Sequence changes at the interface of a minibinder and a TIGR02646 family protein

The starting design was a helical minibinder of 78 residues, which rested two of its helices and several loops against a TIGR02646 family protein from an unclassified Candidatus Kentron, with a further contact from a third helix. All structures described here were modeled, and every effect on binding is a prediction drawn from them, not a measurement.

Target sequence, possibly a single domain of the protein: MDENEYRSLYHAVNPFACPFEKAVLARHCGCEHLRYIHIAEREGAGCKGPLARETCLEFLDLLRRNARFALRLVDTSTAPLPHAREIKAQVGGLRGLARALRAADRAATLTMPDTMAPEDQSPGNVIENVHALLRDAMEAYGDMNALPYGEIVKEITRFEGRSRRGRKGKSGHRGAR

Starting binder sequence: NIDVDKFYKEFLEKYKNNFDAFVKWLKKEYPEIYNFFKKQGISIQQLYFKDEEDFEEFKEAYEGGEESLKDMYFGSSL

Backbone model:
Amino acid sequence: MDENEYRSLYHAVNPFACPFEKAVLARHCGCEHLRYIHIAEREGAGCKGPLARETCLEFLDLLRRNARFALRLVDTSTAPLPHAREIKAQVGGLRGLARALRAADRAATLTMPDTMAPEDQSPGNVIENVHALLRDAMEAYGDMNALPYGEIVKEITRFEGRSRRGRKGKSGHRGAR
Amino acid sequence: NIDVDKFYKEFLEKYKNNFDAFVKWLKKEYPEIYNFFKKQGISIQQLYFKDEEDFEEFKEAYEGGEESLKDMYFGSSL
């Protein structure tokens, strides 16, 4: 199958693609509206809830805009990020939002902050339901622009920071091996 | 070690328009890359470059070594 045929078939069978498809296919998240598609040997991720999908699109757009500086990208606000940076934005963004919601919920319930809370802030957890996460975020913050992007972006740069240890700046990165 | 610029030139000339042919070619001519992805449990679909920016990310990660490739495609760091 050539790529023109693939793209045509992809759009025909998946008119409402999951905006977090890269994170889903990398097995970092799932969603109650998730539908896996298969075209030959390739996977895709679709959304069974077009209205819910609009919320995901808005969040992802804001994630890319807020993460752009932190990932040291050129200011191209409308294009998807390159593959690896896009995965970092998607996964780190979802994890950062989940972390912020846990912190906000803990403060709002007036429970003793650390008496019963183990290392719940540990990264690496699969986000089981992106739709539920965004619904809870809208309930807690009221508006997509009111989300704490400063805290969320910290989780995105966590991937970038680990990839950058020992490669700060332009330290003569020759492929001399 | 692999000449990544030659790799990308061949990809653009022959394989950018056919994923099945890309996988066959990768397995036959660049088995170390193919086996790396299979051993890590990473789908070859993730290596299929959409554009030059995807390749530039791969090139940087490949030249940074095995740990750099793992960080790029798993998004995980220990």
């Amino acid at each position: 199958m050539d790529e023109n045929e693939y793209r045509s078939l992809y759009h025909a069978v998946n008119p409402f693609a999951c905006p977090f498809e890269k994170a889903v296919l990398a097995r970092h998240c799932g969603c109650e509206h998730l539908r896996y598609i298969h075209i030959a040997e390739r996977e895709g991720a679709g959304c069974k809830g077009p209205l819910a999908r609009e919320t995901c699109l808005e969040f992802l757009d804001l994630l890319r805009r807020n993460a752009r500086f932190a990932l040291r990208l050129v200011d191209t606000s409308t294009a998807p990020l390159p593959h690896a940076r896009e995965i970092k934005a998607q996964v780190g963004g979802l994890r950062g939002l989940a972390r912020a919601l846990r912190a906000a919920d803990r403060a709002a319930t007036l429970t003793m902050p650390d008496t019963m809370a183990p290392e719940d802030q540990s990264p690496g957890n699969v986000i089981e339901n992106v739709h539920a996460l965004l619904r809870d975020a809208m309930e807690a913050y009221g508006d997509m622009n009111a989300l704490p992007y400063g805290e969320i972006v910290k989780e995105i740069t966590r991937f970038e920071g680990r990839s950058r240890r020992g490669r700060k700046g332009k330290s003569g990165h020759r492929g001399a091996r | 070690n692999i000449d990544v610029d030659k790799f990308y030139k061949e990809f653009l000339e022959k394989y950018k328009n056919n994923f099945d042919a890309f996988v066959k070619w990768l397995k036959k001519e660049y088995p170390e890359i193919y086996n790396f992805f299979k051993k890590q449990g990473i789908s070859i679909q993730q290596l299929y470059f959409k554009d030059e920016e995807d390749f530039e990310e791969f090139k940087e990660a490949y030249e940074g070594g095995e740990e750099s490739l793992k960080d790029m495609y798993f998004g995980s760091s220990l």

Helix 4 of the binder lay against target residues Pro82 to Arg85, where a target helix begins. From it, Glu53 touched Pro82 and Asp54 hydrogen-bonded to the His83 backbone, while Glu57 bonded to the backbone of His83, Ala84 and Arg85 and formed a salt bridge with Arg85. Binder Gln46, Met72 and Tyr73 packed around the same segment. At a second patch, binder Phe19 and Gln45 rested on target Arg42, and Gln45 also bonded to the backbone of target Glu43. Each mutant was compared with its parent, the best design at that point.

The first mutant, N17D, changed a binder loop residue that shared a backbone hydrogen bond with target Glu3. The change was predicted to be neutral, and the parent was retained. Asp17 kept the bond, although the binder shifted and its Asp20 came near the like-charged target Glu41. A bond between backbone atoms probably depended little on which of these similar side chains was present.

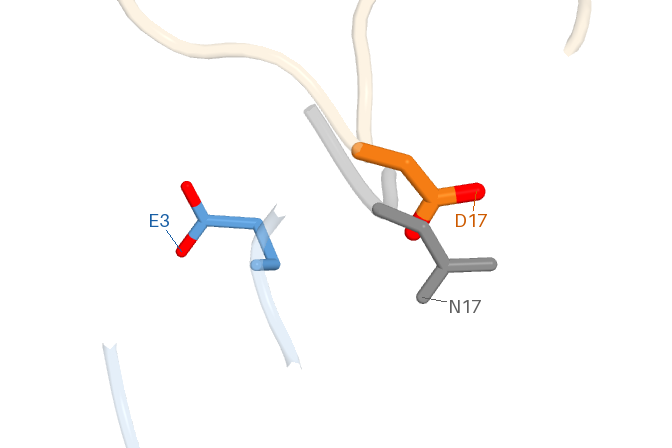
Binder change N17D beside target Glu3, with the old side chain in gray, the new one in orange and the target in blue. Here and below, any dashes link polar atoms that lie close in one sampled model; a bond that most other predictions lack is treated as absent in the text.

D54V replaced the helix 4 aspartate that bonded to the backbone of target His83. Predicted binding was much weaker. Val54 touched His83 without bonding to it, and in the shifted complex binder Glu57 lost both its packing against target Ala84 and its bond to the Arg85 backbone. Nonpolar contact apparently could not replace a carboxylate at the start of a helix, where exposed backbone amides favor hydrogen-bond acceptors.

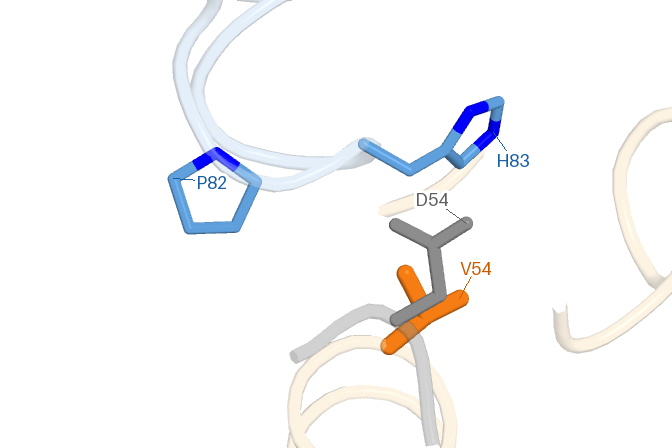
Binder change D54V with target Pro82 and His83.

In D54A, the same aspartate, with its bond to target His83, gave way to alanine. This was predicted to be strongly deleterious. The binder could not be placed reliably, so no new contacts could be assigned. A methyl group cannot accept a hydrogen bond, which again suggested a need for the carboxylate.

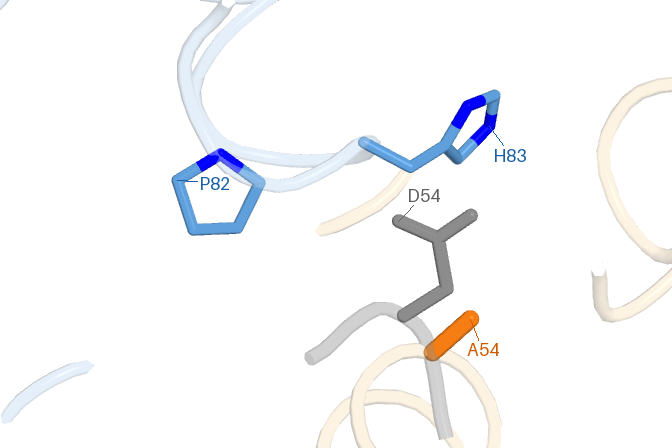
Target Pro82 and His83 near binder change D54A.

Q46F put an aromatic ring in place of a loop glutamine that lay against target His83. The change was predicted to impair binding. Phe46 reached target Lys22, Leu25, Ala26, His83 and Ile87, but the binder moved. Although some contacts formed elsewhere, binder Glu57 lost its bond to the His83 backbone, Tyr73 left His83, and Asn17 lost its bond to target Glu3. The added packing may have cost more in displaced contacts than it supplied.

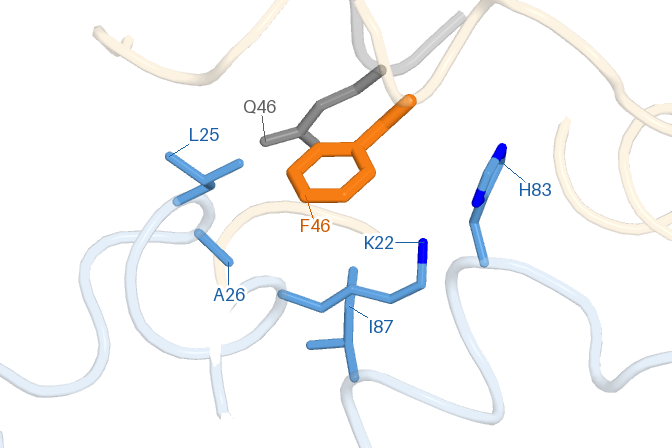
Binder change Q46F among target Lys22, Leu25, Ala26, His83 and Ile87.

D20I altered a helix 2 aspartate that only grazed target Met1. Binding was predicted to be far weaker, and the model gave no dependable arrangement of the complex. So slight a contact did not explain the result. An aspartate early in a helix can stabilize it, so an effect on the binder's own fold was possible.

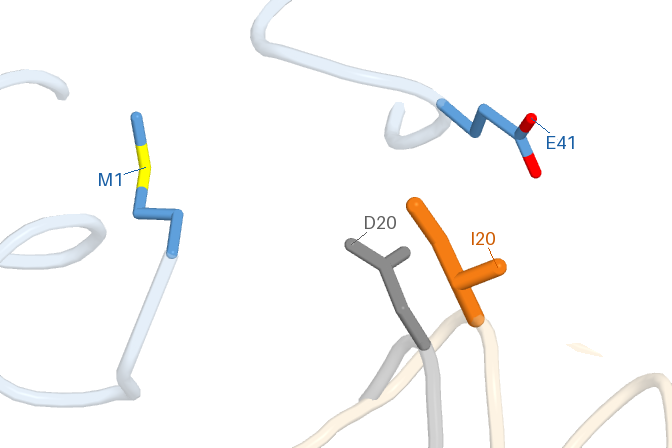
Binder change D20I with target Met1 and Glu41.

D54G removed the side chain that bonded to the target His83 backbone. The mutant was predicted to impair binding severely. Gly54 made no consistent contact, and in the shifted complex binder Glu57 lost its packing on target Pro82 and its bond to His83. New links from binder Glu53 to target Arg85 and from binder Tyr73 to target His28 did not compensate. Valine, alanine and glycine differ in size and helix preference, so the missing carboxylate was their likeliest common defect.

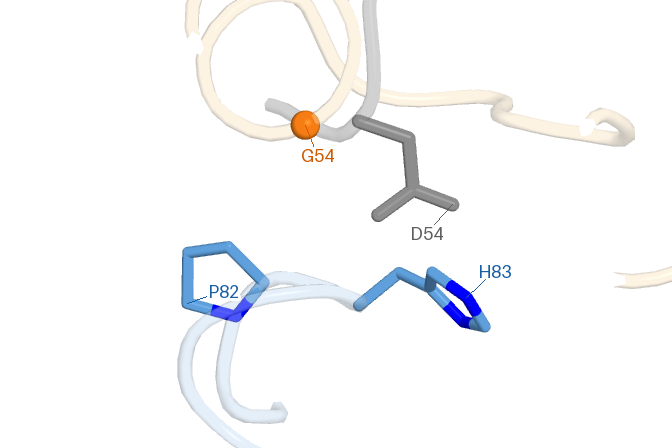
Binder change D54G beside target Pro82 and His83.

K24E/Y73F/G75I/S76D combined a change in helix 2 with three near the binder's C-terminus. Tyr73 had rested on target His83 and Ser76 had brushed target Phe159, whereas Lys24 and Gly75 had no regular partner. The combination was predicted to be beneficial and became the parent. The binder repositioned, with Asp76 forming a salt bridge to target Arg95 and the unchanged Phe74 settling against target Lys88, Val91 and Arg95. Phe73 lightly touched target His28, His83 and Ile87, while Glu24 and Ile75 made no lasting contact. An acid and an aromatic ring plausibly suited this basic, partly nonpolar surface, but no single change could be credited.

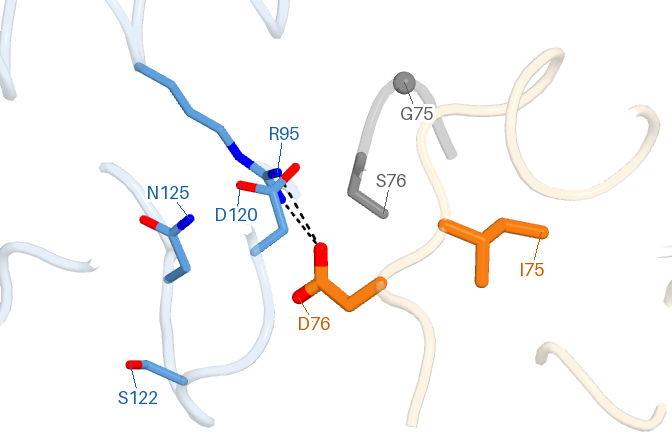
Binder changes S76D and G75I with target Arg95, Asp120, Ser122 and Asn125, the old binder superposed on the new pose.

Q46S shortened the loop glutamine, which in the new parent hydrogen-bonded to target His83 through both backbone and side chain. Weaker binding was predicted. Ser46 scarcely reached His83, and binder Asp71 lost a salt bridge to target Arg162. Taken with the phenylalanine mutant, this suggested that glutamine offered a suitable combination of length and polarity.

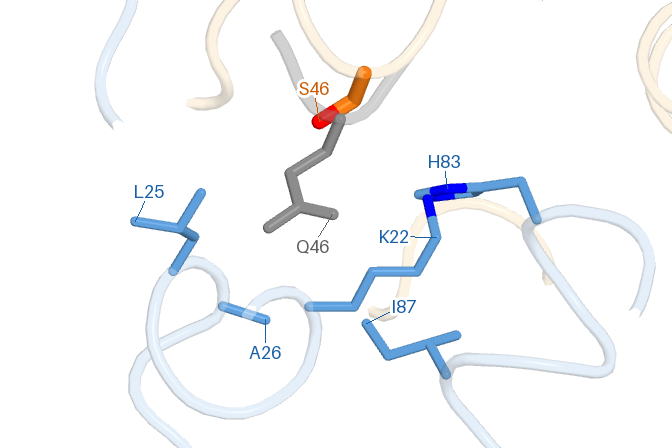
Binder change Q46S with target Lys22, Leu25, Ala26, His83 and Ile87.

D71E lengthened the helix 5 aspartate that lay against target Arg162 and paired with its charge. The change was predicted to improve binding and was carried forward. Glu71 packed against target Phe159 and no longer showed the salt bridge. The extra methylene may have allowed better contact with the aromatic ring, although the contacts did not reveal why this outweighed the lost charge pair.

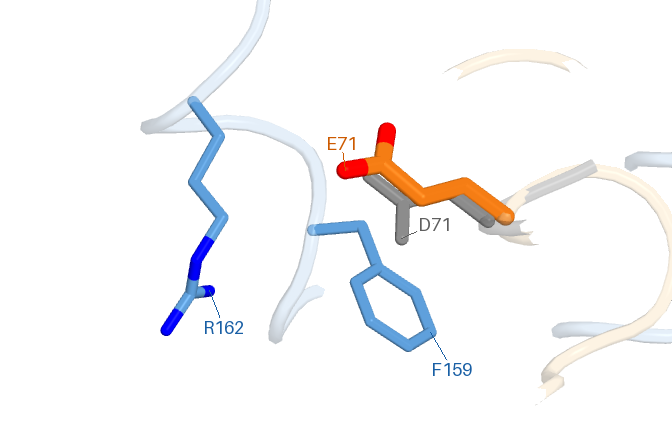
Binder change D71E with target Phe159 and Arg162.

K16I/N17L/F73M/D76N altered two regions of this parent. Lys16 and Asn17 had skimmed the target's N-terminus. Phe73 had packed against target Ile87 and bonded through its backbone to target His28, and Asp76 had formed salt bridges with target Arg95 and Arg158. Predicted binding was much weaker, and the binder's position was left uncertain. Removing the charge that faced the arginines was a plausible cause, but it could not be separated from the other changes.

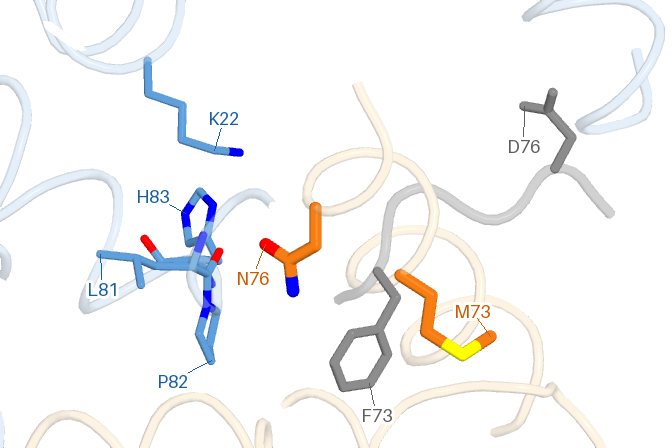
Binder changes D76N and F73M with target Lys22, Leu81, Pro82 and His83, the old binder overlaid on the new pose.

In F19L/E60L/E71W/D76A, the first three original residues had touched target Arg42, Arg165 and Phe159, respectively, and Asp76 had paired with target Arg95 and Arg158. The set was predicted to be highly deleterious. No trustworthy model of the complex emerged. The loss of three acids may have spoiled the match to an arginine-rich surface, though the changes in shape at positions 19 and 71 could also have mattered.

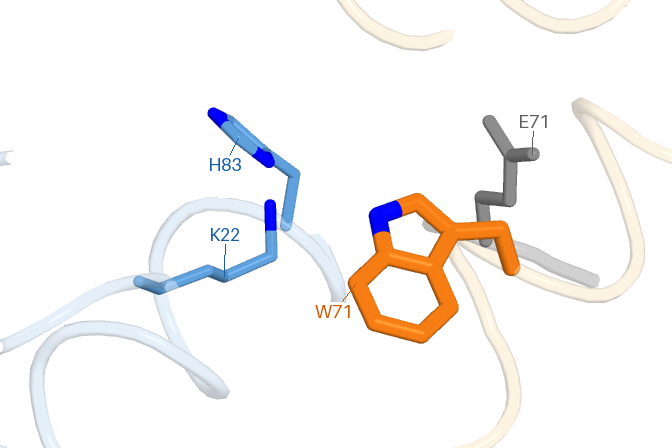
Binder change E71W with target Lys22 and His83, the old binder superposed on the new pose.

E60Y exchanged the helix 4 glutamate that rested on target Arg165 for tyrosine. Predicted binding was weaker than for the parent. The binder shifted, and Tyr60 lay against target Arg167 instead. This basic target loop probably favored a negative charge over a bulky neutral ring, even though Glu60 had shown no salt bridge.

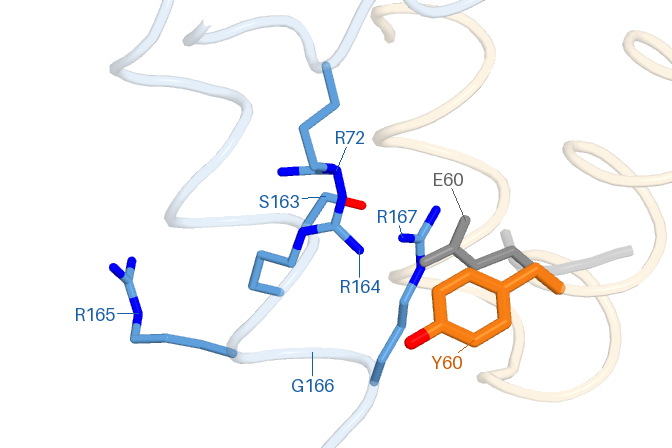
Binder change E60Y near target Arg72 and the stretch from Ser163 to Arg167.

F19E/Q46Y/E57L/M72R changed residues at both original patches. Phe19 had contacted target Arg42, Gln46 target His83 and Met72 target Ala84, while Glu57 had engaged the whole segment from Pro82 to Arg85. Together the changes were predicted to impair binding greatly, leaving no well-defined binding mode. Leucine could not reproduce the hydrogen bonds or salt bridge of Glu57, and Arg72 added positive charge near a basic surface. Either might have contributed, as might the other two changes.

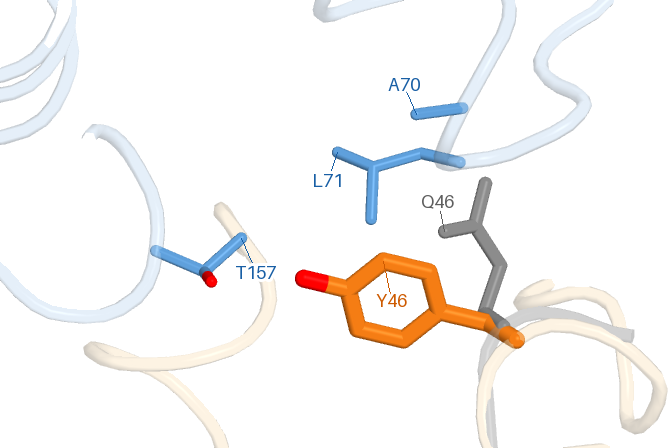
Binder change Q46Y with target Ala70, Leu71 and Thr157, the old binder overlaid on the new pose.

L12E/I33L/Q46V/K50M involved two helical residues without persistent target contacts, Leu12 and Ile33. Gln46 had bonded to target His83, and Lys50 had lightly touched target Leu81 to His83. Far weaker binding was predicted, and the new contacts could not be determined. Valine lacks the amide of glutamine, and a charge at position 12 might have disturbed the binder's fold, but neither effect was isolated.

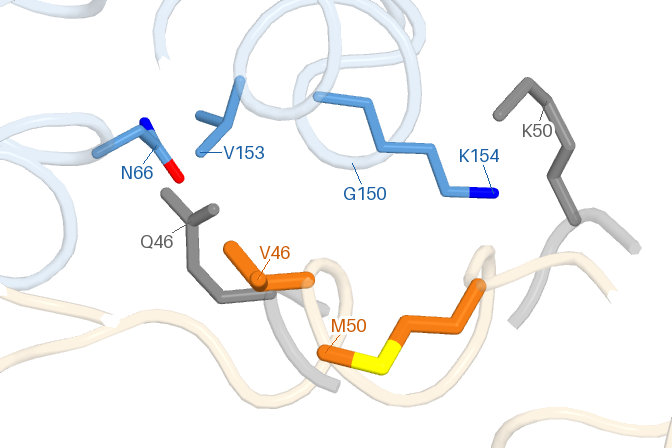
Binder changes Q46V and K50M with target Asn66, Gly150, Val153 and Lys154, the old binder superposed on the new pose.

In N17D/E53N/E60D/E71I, Asn17 had grazed the target's N-terminus, and the three glutamates had lain against target Pro82, Arg165 and Phe159, respectively. This mutant was predicted to be strongly deleterious. The binder moved, bringing Asp60 onto target Ala84 and Ile71 onto target His83, while Asp17 and Asn53 had no stable partners. Because N17D alone had been predicted to be neutral in the starting design, the glutamate replacements were the likelier cause.

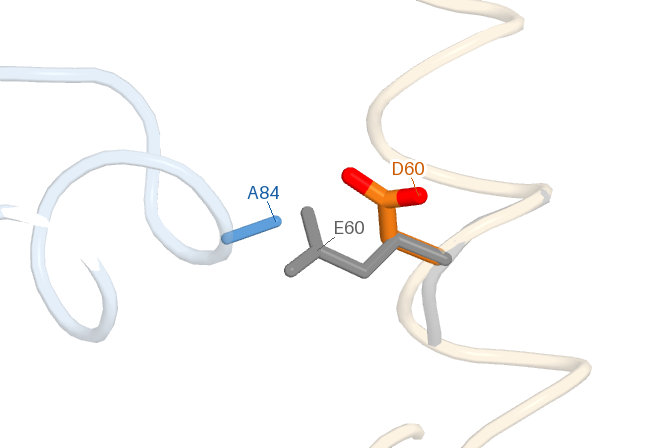
Binder change E60D with target Ala84, the old binder overlaid on the new pose.

The best design overall carried K24E/D71E/Y73F/G75I/S76D. Its predicted binding was much stronger than that of the starting design, and its interface was modeled with confidence.

Final binder sequence: NIDVDKFYKEFLEKYKNNFDAFVEWLKKEYPEIYNFFKKQGISIQQLYFKDEEDFEEFKEAYEGGEESLKEMFFIDSL

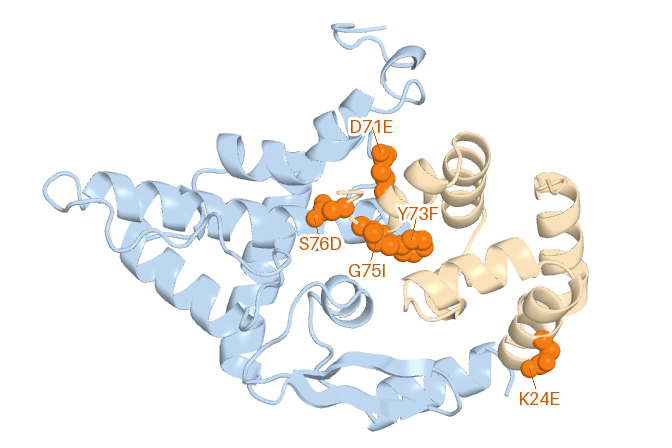
The whole final complex, with the target in pale blue, the binder in pale orange and side chains that differ from the start as orange spheres.

The predictions favored a binder that presented carboxylates, from Asp54 and Glu57, to the target backbone at His83 to Arg85. The evidence was most direct for Asp54, since Glu57 was never changed alone. Around this center, the favored design placed a hydrogen-bonding glutamine at position 46 against target His83, Glu53 against Pro82, and nonpolar Met72 and Phe73 against Ala84 and Ile87. Binder Phe19 and Gln45 covered target Arg42. Near the binder's C-terminus, aromatic Phe74 lay among target His28, Lys88, Val91, Gly92, Arg95 and Phe159, and acidic Asp76 faced target Arg95 and Arg158, although neither residue was tested separately. Glutamate was preferred to aspartate at binder position 71 and to tyrosine at position 60.

The predictions disfavored small or nonpolar residues at binder position 54, phenylalanine or serine at 46, isoleucine at 20, and combinations that stripped acids from the face meeting the target's arginines. Added hydrophobic contact was not predicted to help when it came at the expense of hydrogen bonds to the target backbone.